Scientist: How does a nanobody grip a surface where hydrophobic side chains lie among charged ones, across helices and a strand? Our target is a type II toxin-antitoxin system RelE/ParE family toxin from Hyphomicrobiales.

The target sequence is MNIRFSNAARRGLKAMPAKDQAAMVAKLIRYTDNGEGDVVKLTDQPGYRLRHGNSRAVFELIDGIYVIKVAHRREVYR

The starting nanobody is QVQLQESGGGLVQSGGSLRLSCAASRNILSILTVGWYRQAPGNQRELVASIFSSGDADYVDSVKGRFTISRDIAENTVYLQMNSLNPEDTAVYYCKGAIFSGGVIDNYWGKGTQVTVSS

Co-folded model of the target and the binder:
């Protein structure tokens, strides 16, 4: 199953410390491999959210996983 | 780019053991995850076990307690120790490495090694 990143998601990942960036990507891979992870379905918009610490990845299941956004929890209120 | 070479496959009787090796052409700490996958005839390729650059390991339920994934960083090699093998473990076993660079995940596959478990 493929994982693709939007430009916004790539910018969000780059803004994270390198260890957190690697951990987030690893959790996305783990989810695609076996369905495990802190993942919830969003109620007010299409897609899903995966948590890693204070960071969130928002994604859709479109031909694999398409990651729309990676942001700190504070940016969720924007 | 990374090249992955599996070895250690073969024929073994039920209840037996095999140790698979996946040798990488680069430092395995630079590979975000290395996983073992298997494909039996007529089935899709499925995850067996994975080890992350952090050292954390994951297993699917069907192999927990029987298989152990490990690594030797100095030899750039990932191992899969397979104990208590049964005929349902018969498959081609593949090593996959995932590298995240420049906002892209690139997957690299070995050519596979056959494991056959006779009853």
């Amino acid at each position: 199953m493929n994982i693709r990143f939007s430009n916004a998601a790539r910018r969000g990942l780059k803004a994270m410390p390198a260890k957190d960036q690697a951990a987030m990507v690893a959790k996305l891979i783990r989810y695609t491999d076996n369905g495990e992870g802190d993942v919830v379905k969003l109620t007010d918009q299409p897609g899903y959210r995966l948590r890693h610490g204070n960071s969130r990845a928002v994604f859709e299941l479109i031909d694999g996983i398409y990651v729309i956004k990676v942001a700190h929890r504070r940016e969720v209120y924007r | 780019q990374v090249q992955l070479q599996e070895s250690g496959g073969g024929l073994v009787q039920s209840g037996g053991s095999l140790r698979l090796s996946c040798a990488a052409s680069r430092n395995i700490l630079s590979i975000l995850t290395v996983g073992w996958y298997r494909q039996a005839p007529g089935n899709q390729r499925e995850l067996v076990a994975s080890i992350f650059s952090s050292g954390d390991a994951d297993y699917v339920d069907s192999v927990k307690g029987r298989f152990t994934i490990s690594r030797d960083i100095a030899e750039n090699t990932v191992y899969l120790q397979m104990n208590s093998l049964n005929p349902e473990d018969t498959a081609v076993y593949y090593c996959k490495g995932a590298i995240f660079s420049g906002g892209v995940i690139d997957n690299y596959w070995g050519k596979g090694t056959q494991v056959t478990v006779s009853s």

Colleague: Structures and binding effects here are predictions from evaluating computer-generated interfaces, not measurements. Numbering is sequential along each chain, without an antibody scheme. Initially, the binder's Phe100 and Ile105 in CDR3 share target Phe5 and Val25, while its Asp58 forms a salt bridge with target Arg30.

Scientist: What does Phe52Glu do in CDR2?

Colleague: It ranks better and becomes the working design. Phenylalanine lies against target Ala26 and Arg30, whereas glutamate keeps only Ala26. A negative charge near arginine might help, but no salt bridge appears, so the contacts don't explain the gain.

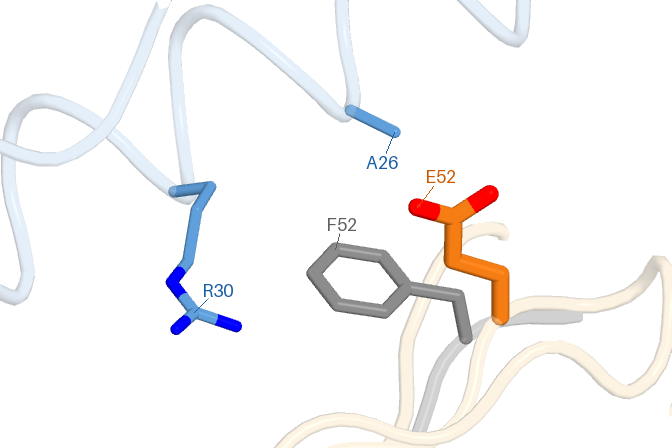
Phe52Glu is shown with the old side chain gray, the new one orange, and target Ala26 and Arg30 blue. Each close-up shows one of several predicted models, with close polar atoms joined by dashes; the text follows the consensus of the predictions, so the two can differ.

Scientist: And Ala98Arg in CDR3?

Colleague: That mutant scores far below the working design. Alanine only grazes target Ile29, and with arginine the complex has no reliable placement. The long, charged side chain may not fit this arrangement.

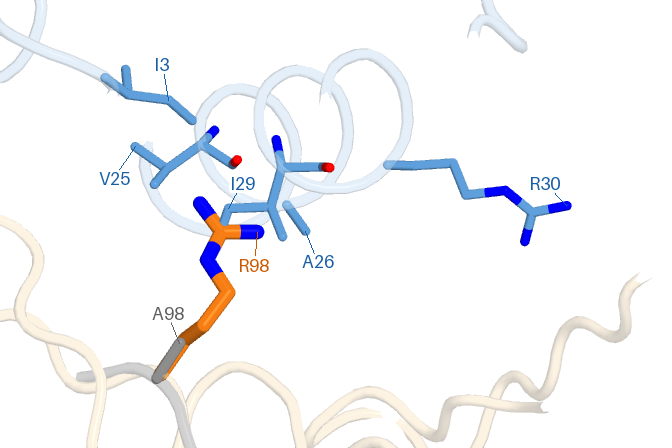
Ala98Arg is overlaid on the earlier pose near target Val25, Ile29 and Arg30.

Scientist: What about Gly102Glu + Asp106Tyr + Asn107Ser, all in CDR3?

Colleague: The predicted effect is strongly negative. None of the original residues touches the target consistently, and the mutant's position is uncertain, so no contact singles out a culprit.

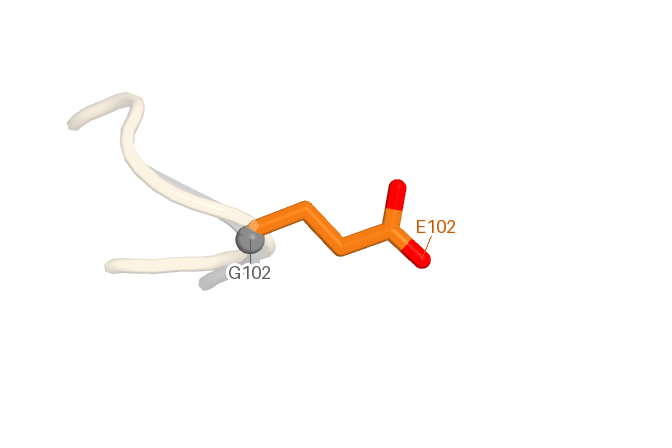
Gly102Glu is overlaid on the earlier pose, with no target residue close enough to draw.

Scientist: Suppose we take Asp106Tyr alone?

Colleague: It ranks far worse. Aspartate has no lasting target partner, and the tyrosine mutant cannot be placed with confidence, leaving the cause unclear.

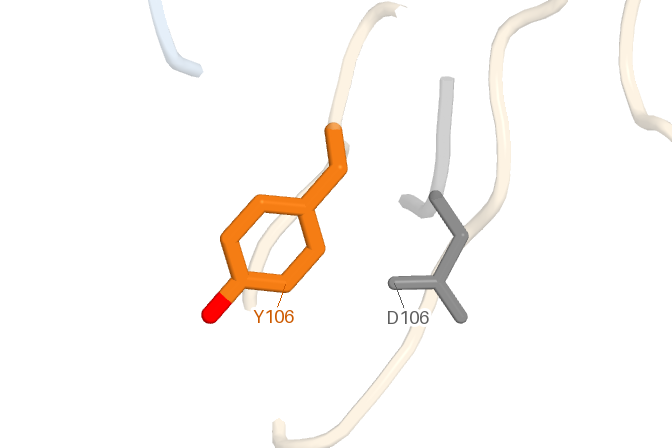
Asp106Tyr appears with no target residue nearby.

Scientist: How does Ser50Arg + Asp58Asn + Ala98Pro fare?

Colleague: It is predicted to be very damaging, and its geometry is unresolved. In CDR2, Ser50 brushes target Arg30 and Asp58 pairs with it. Adding a positive charge while removing a negative one could repel that arginine, though proline might also distort CDR3.

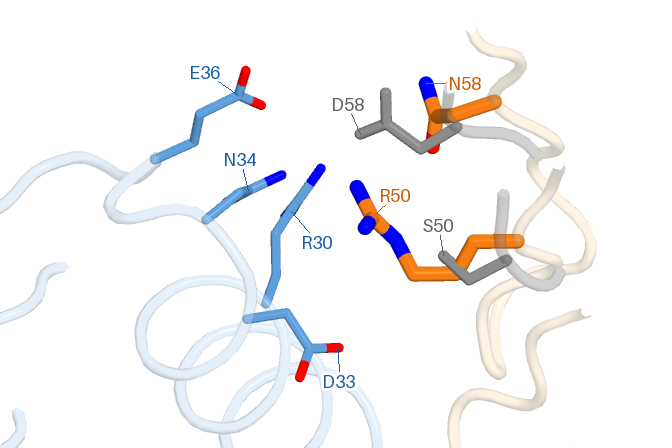
Asp58Asn and Ser50Arg appear with target Arg30, Asp33, Asn34 and Glu36.

Scientist: And Asn107Ser by itself?

Colleague: It scores far lower. Asn107 has no steady target contact here, and the mutant yields no trustworthy pose, so the loss goes unexplained.

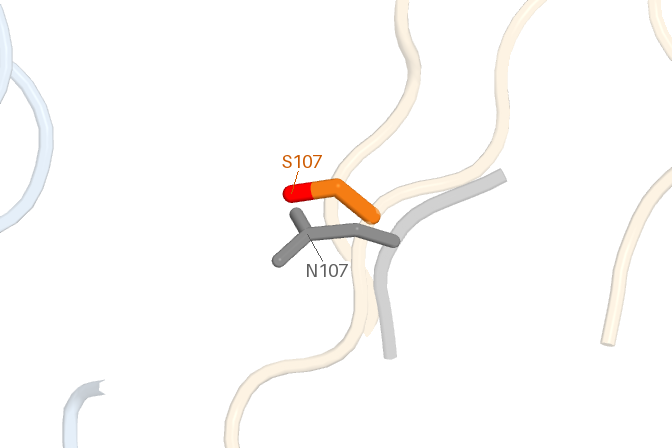
Asn107Ser is shown with no target residue in drawing range.

Scientist: What happens with Leu32Lys + Phe100Ile + Ile105Leu?

Colleague: They are predicted to destabilize the complex greatly. Leu32 in CDR1 covers target Ala22 and Val25, beside the hydrophobic patch under binder Phe100 and Ile105. Introducing charge and reshaping both CDR3 side chains plausibly spoils that fit, but the new contacts are unknown.

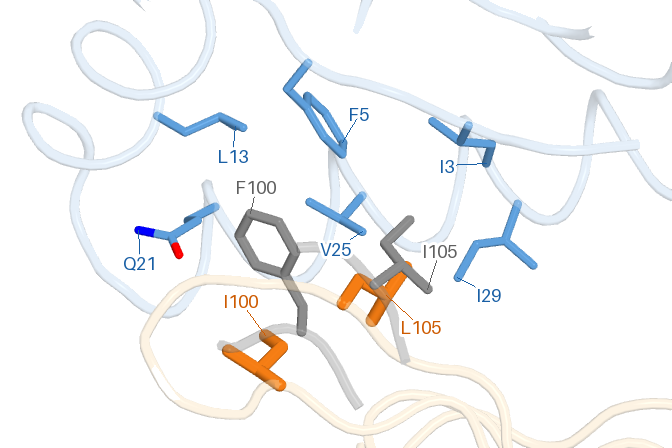
Ile105Leu and Phe100Ile are overlaid on the earlier pose by target Ile3, Phe5, Leu13 and Val25.

Scientist: What of Glu52Phe + Ala98Arg + Gly103Leu?

Colleague: This mutant ranks far better and becomes the working design. The pose shifts, and restored Phe52 reaches target Ile29 and Arg30 as well as Ala26. Arg98 trades alanine's glancing contact for a salt bridge with target Asp33 and hydrogen bonds to target Thr32 and the Met1 backbone. Where glycine hardly touched, Leu103 rests against target Asn7 and Arg10 and forms a backbone hydrogen bond with Phe5.

Since Ala98Arg alone ranks far worse, its value seems to depend on its companions or the shifted pose.

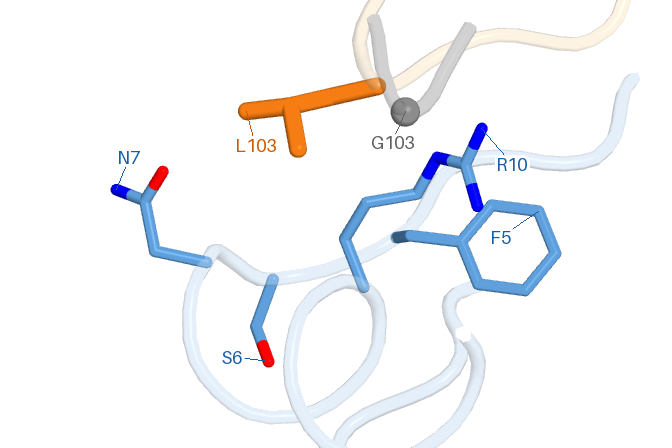
Gly103Leu appears by target Phe5, Asn7 and Arg10, with the old binder overlaid on the new pose.

Scientist: From there, what does Ile105Arg do?

Colleague: It is predicted to be severely damaging. Ile105 nestles against target Ile3 and Phe5 and bonds backbone to backbone with Ile3. No dependable pose emerges for arginine, whose charge would probably be costly to bury there.

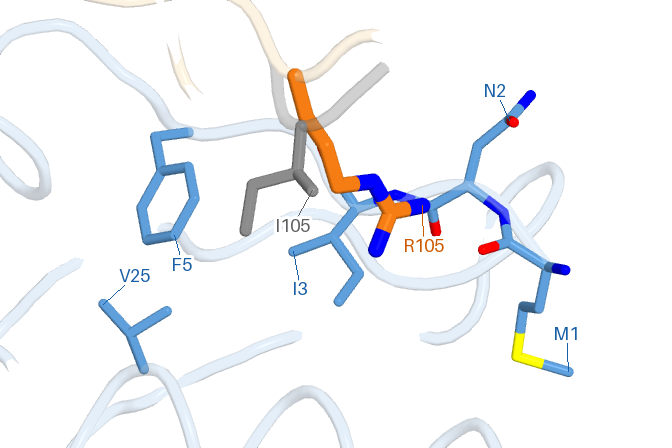
Ile105Arg is overlaid on the earlier pose near target Ile3, Phe5 and Val25.

Scientist: And Phe100Leu + Leu103Tyr + Ile105Thr?

Colleague: That ranks far worse, with no settled placement. Phe100 now spans target Phe5, Arg10, Leu13 and Val25, and leucine may cover less. The other replacements alter both residues bonded to the target strand, so the blame can't be divided.

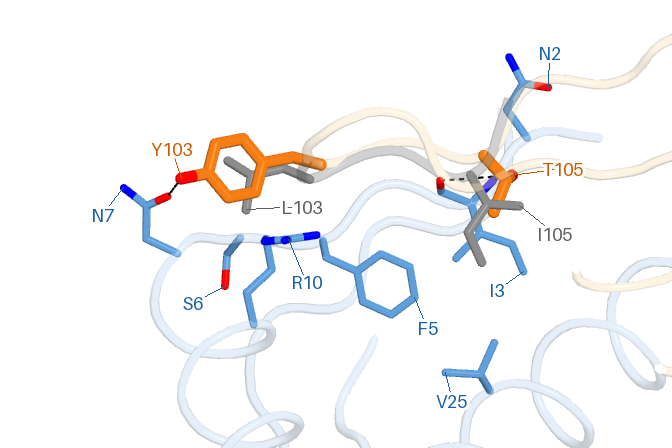
Leu103Tyr and Ile105Thr appear with target Ile3, Phe5, Asn7 and Arg10.

Scientist: What if we make only the reversal Leu103Gly?

Colleague: It scores far below the working design. The backbone bond to target Phe5 survives, but packing against Asn7 and Arg10 disappears. Binder Asp58 and Phe100 also lose packing with target Arg30 and Val25, respectively. This suggests that leucine's side chain matters beyond the backbone bond.

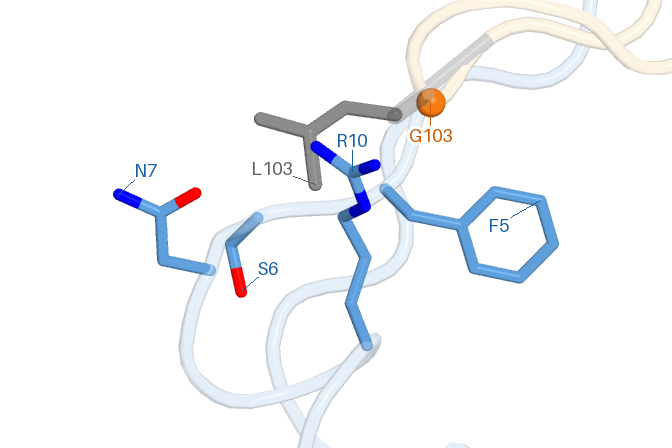
Leu103Gly is shown beside target Phe5, Ser6, Asn7 and Arg10.

Scientist: How about Arg98Ser + Leu103Gln + Ile105Asn?

Colleague: The predicted effect is sharply negative, and the pose is uncertain. Serine cannot reproduce the salt bridge to target Asp33, and the two amides are probably poor substitutes for hydrophobic side chains along the target strand.

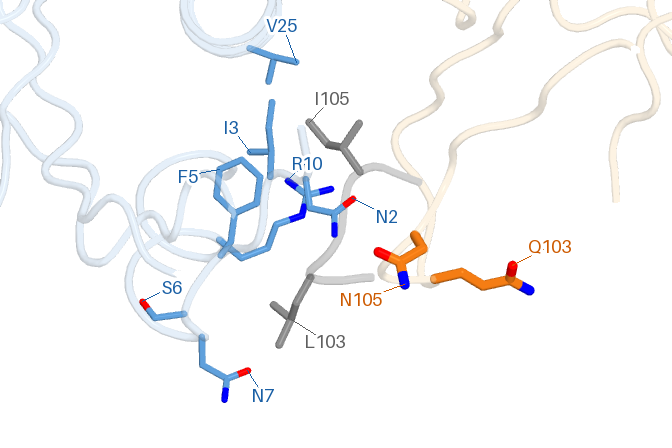
Leu103Gln and Ile105Asn are overlaid on the earlier pose by target Ile3, Phe5, Asn7 and Arg10.

Scientist: Back in CDR2, what about Phe52Leu?

Colleague: It ranks far worse. Leucine retains target Ala26 but loses Ile29 and Arg30, and binder Leu32, Asp58 and Arg98 each lose a contact. The ring's reach seems important in this pose, although glutamate outranks it in the starting design.

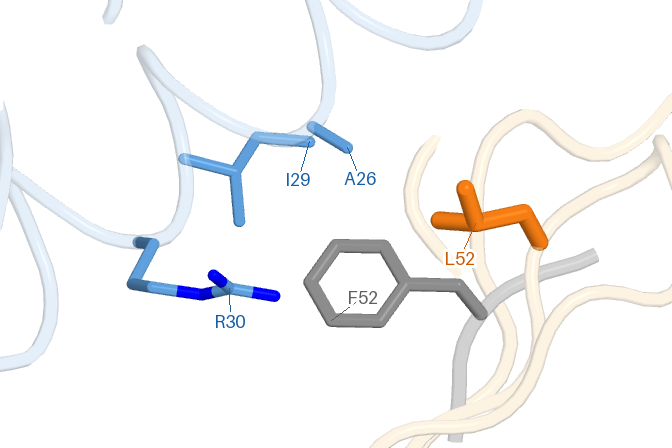
Phe52Leu appears with target Ala26, Ile29 and Arg30.

Scientist: And Asp56Tyr + Arg98Val + Asn107Asp?

Colleague: They are predicted to destabilize the complex heavily. Asp56 only skims target Arg30, as Asn107 does target Met1 and Asn2. Losing Arg98's salt bridge and hydrogen bonds is a plausible cause, but it isn't isolated, and the mutant lacks a reliable pose.

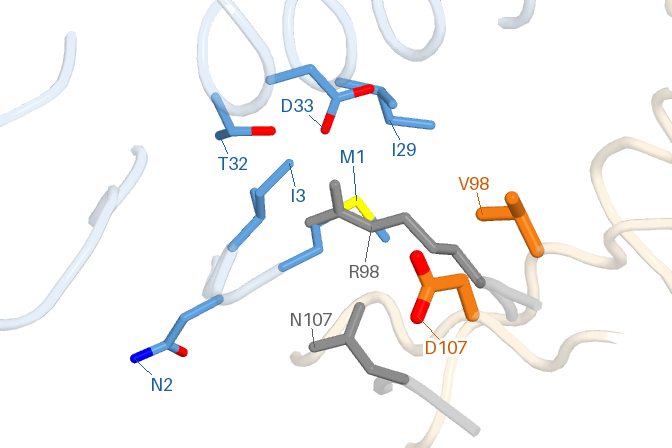
Arg98Val and Asn107Asp appear with target Met1, Asn2, Thr32 and Asp33.

Scientist: What does Asp106Tyr do in this background?

Colleague: Here it is predicted to be advantageous, and it joins the working design. Neither residue holds a steady target contact. Elsewhere, binder Tyr37 gains packing with target Asp33 and binder Leu103 with target Phe5, while Arg98 loses its hydrogen bonds to target Met1 and Thr32. An indirect effect on loop shape might explain why the same replacement ranks far worse in the earlier background.

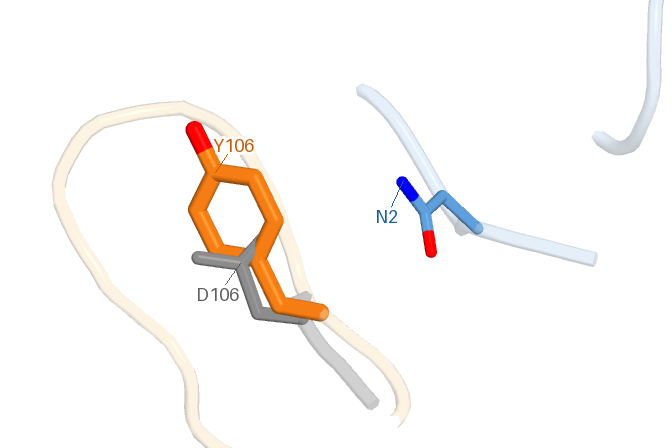
Asp106Tyr is shown near target Asn2.

Scientist: What about Ile105Thr alone?

Colleague: It scores far below the working design. Threonine still touches target Ile3 but loses the backbone bond and the Phe5 contact. The pose shifts, separating binder Tyr37 from target Asp33, although binder Asp56 gains a salt bridge to target Arg30. Threonine branches like isoleucine, so hydrophobic bulk is probably what's missing.

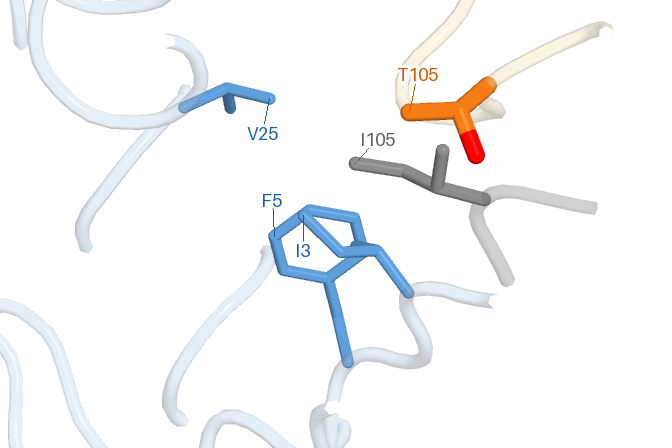
Ile105Thr appears with target Ile3, Phe5 and Val25.

Scientist: And Leu103Phe?

Colleague: The predicted effect is strongly negative. The ring keeps target Arg10 and reaches Leu13 and Lys14, but gives up Asn7 and Phe5, including the backbone bond. Extra bulk apparently draws this position away from the strand.

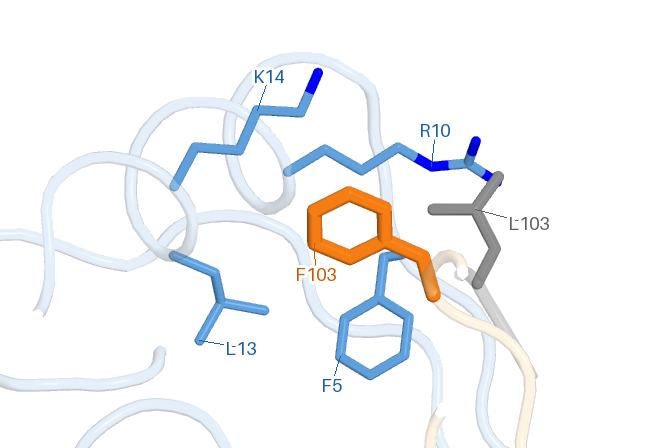
Leu103Phe appears by target Phe5, Arg10, Leu13 and Lys14, with the old binder overlaid on the new pose.

Scientist: How does Phe100Tyr + Leu103Ser + Ile105Pro compare?

Colleague: It ranks far worse, without a credible pose. Proline lacks the amide hydrogen used in strand pairing, which could disrupt the bond to target Ile3. Serine offers less packing surface, and tyrosine adds a hydroxyl near target Phe5 and Leu13. Any could contribute.

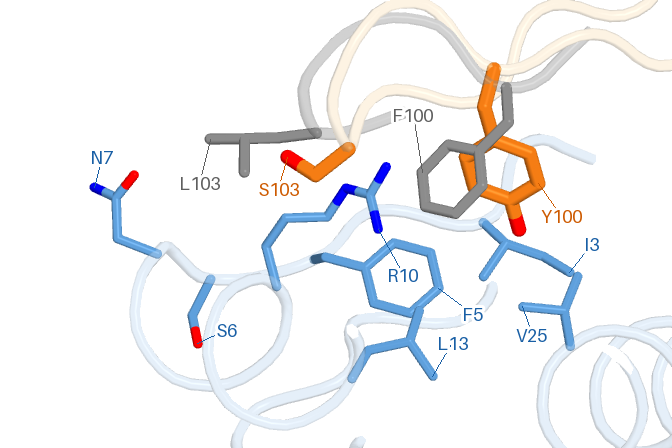
Leu103Ser and Phe100Tyr are overlaid on the earlier pose near target Phe5, Asn7, Arg10 and Leu13.

Scientist: And Leu29Ser + Arg98Ala + Leu103Gly?

Colleague: That is predicted to be highly damaging. Binder position 29, in CDR1, has no steady contact either way. Ala98 loses the salt bridge to target Asp33, and Gly103 merely brushes target Phe5 and Arg10, without the backbone bond. Those reversals probably account for much of the drop.

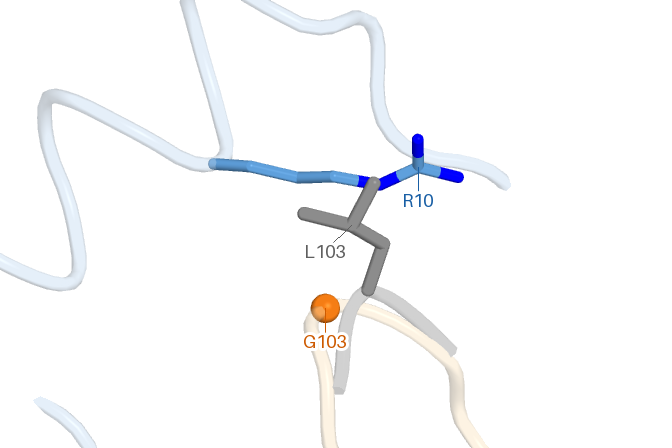
Leu103Gly appears by target Arg10, with the old binder overlaid on the new pose.

Scientist: Which design is best overall?

Colleague: The working design carrying Ala98Arg + Gly103Leu + Asp106Tyr, with Phe52 restored. It ranks far better than the start, and its interface is confidently predicted.

Its sequence is QVQLQESGGGLVQSGGSLRLSCAASRNILSILTVGWYRQAPGNQRELVASIFSSGDADYVDSVKGRFTISRDIAENTVYLQMNSLNPEDTAVYYCKGRIFSGLVIYNYWGKGTQVTVSS

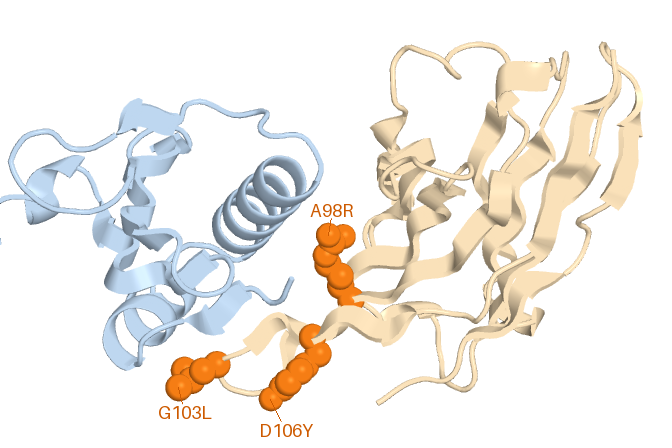
The final complex shows the target pale blue, the binder pale orange, and side chains differing from the start as orange spheres.

Scientist: So what does this target want from a binder?

Colleague: The predictions favor a CDR3 that pairs with the target strand, with backbone bonds from Leu103 to target Phe5 and from Ile105 to target Ile3. Those aliphatic side chains supply packing, alongside aromatic Phe100 against target Phe5, Arg10 and Leu13. On the helix carrying target Ile29, they favor the binder's hydrophobic Leu32 and Phe52, with complementary polar groups: Asp58 for target Arg30, and Arg98 and framework Tyr37 for target Asp33.

They disfavor glycine or an aromatic ring at binder position 103, polar or charged residues at 105, and leucine at 52. Arg98 and Tyr106 are favored only in context, so a rejected replacement can deserve another look once the pose changes.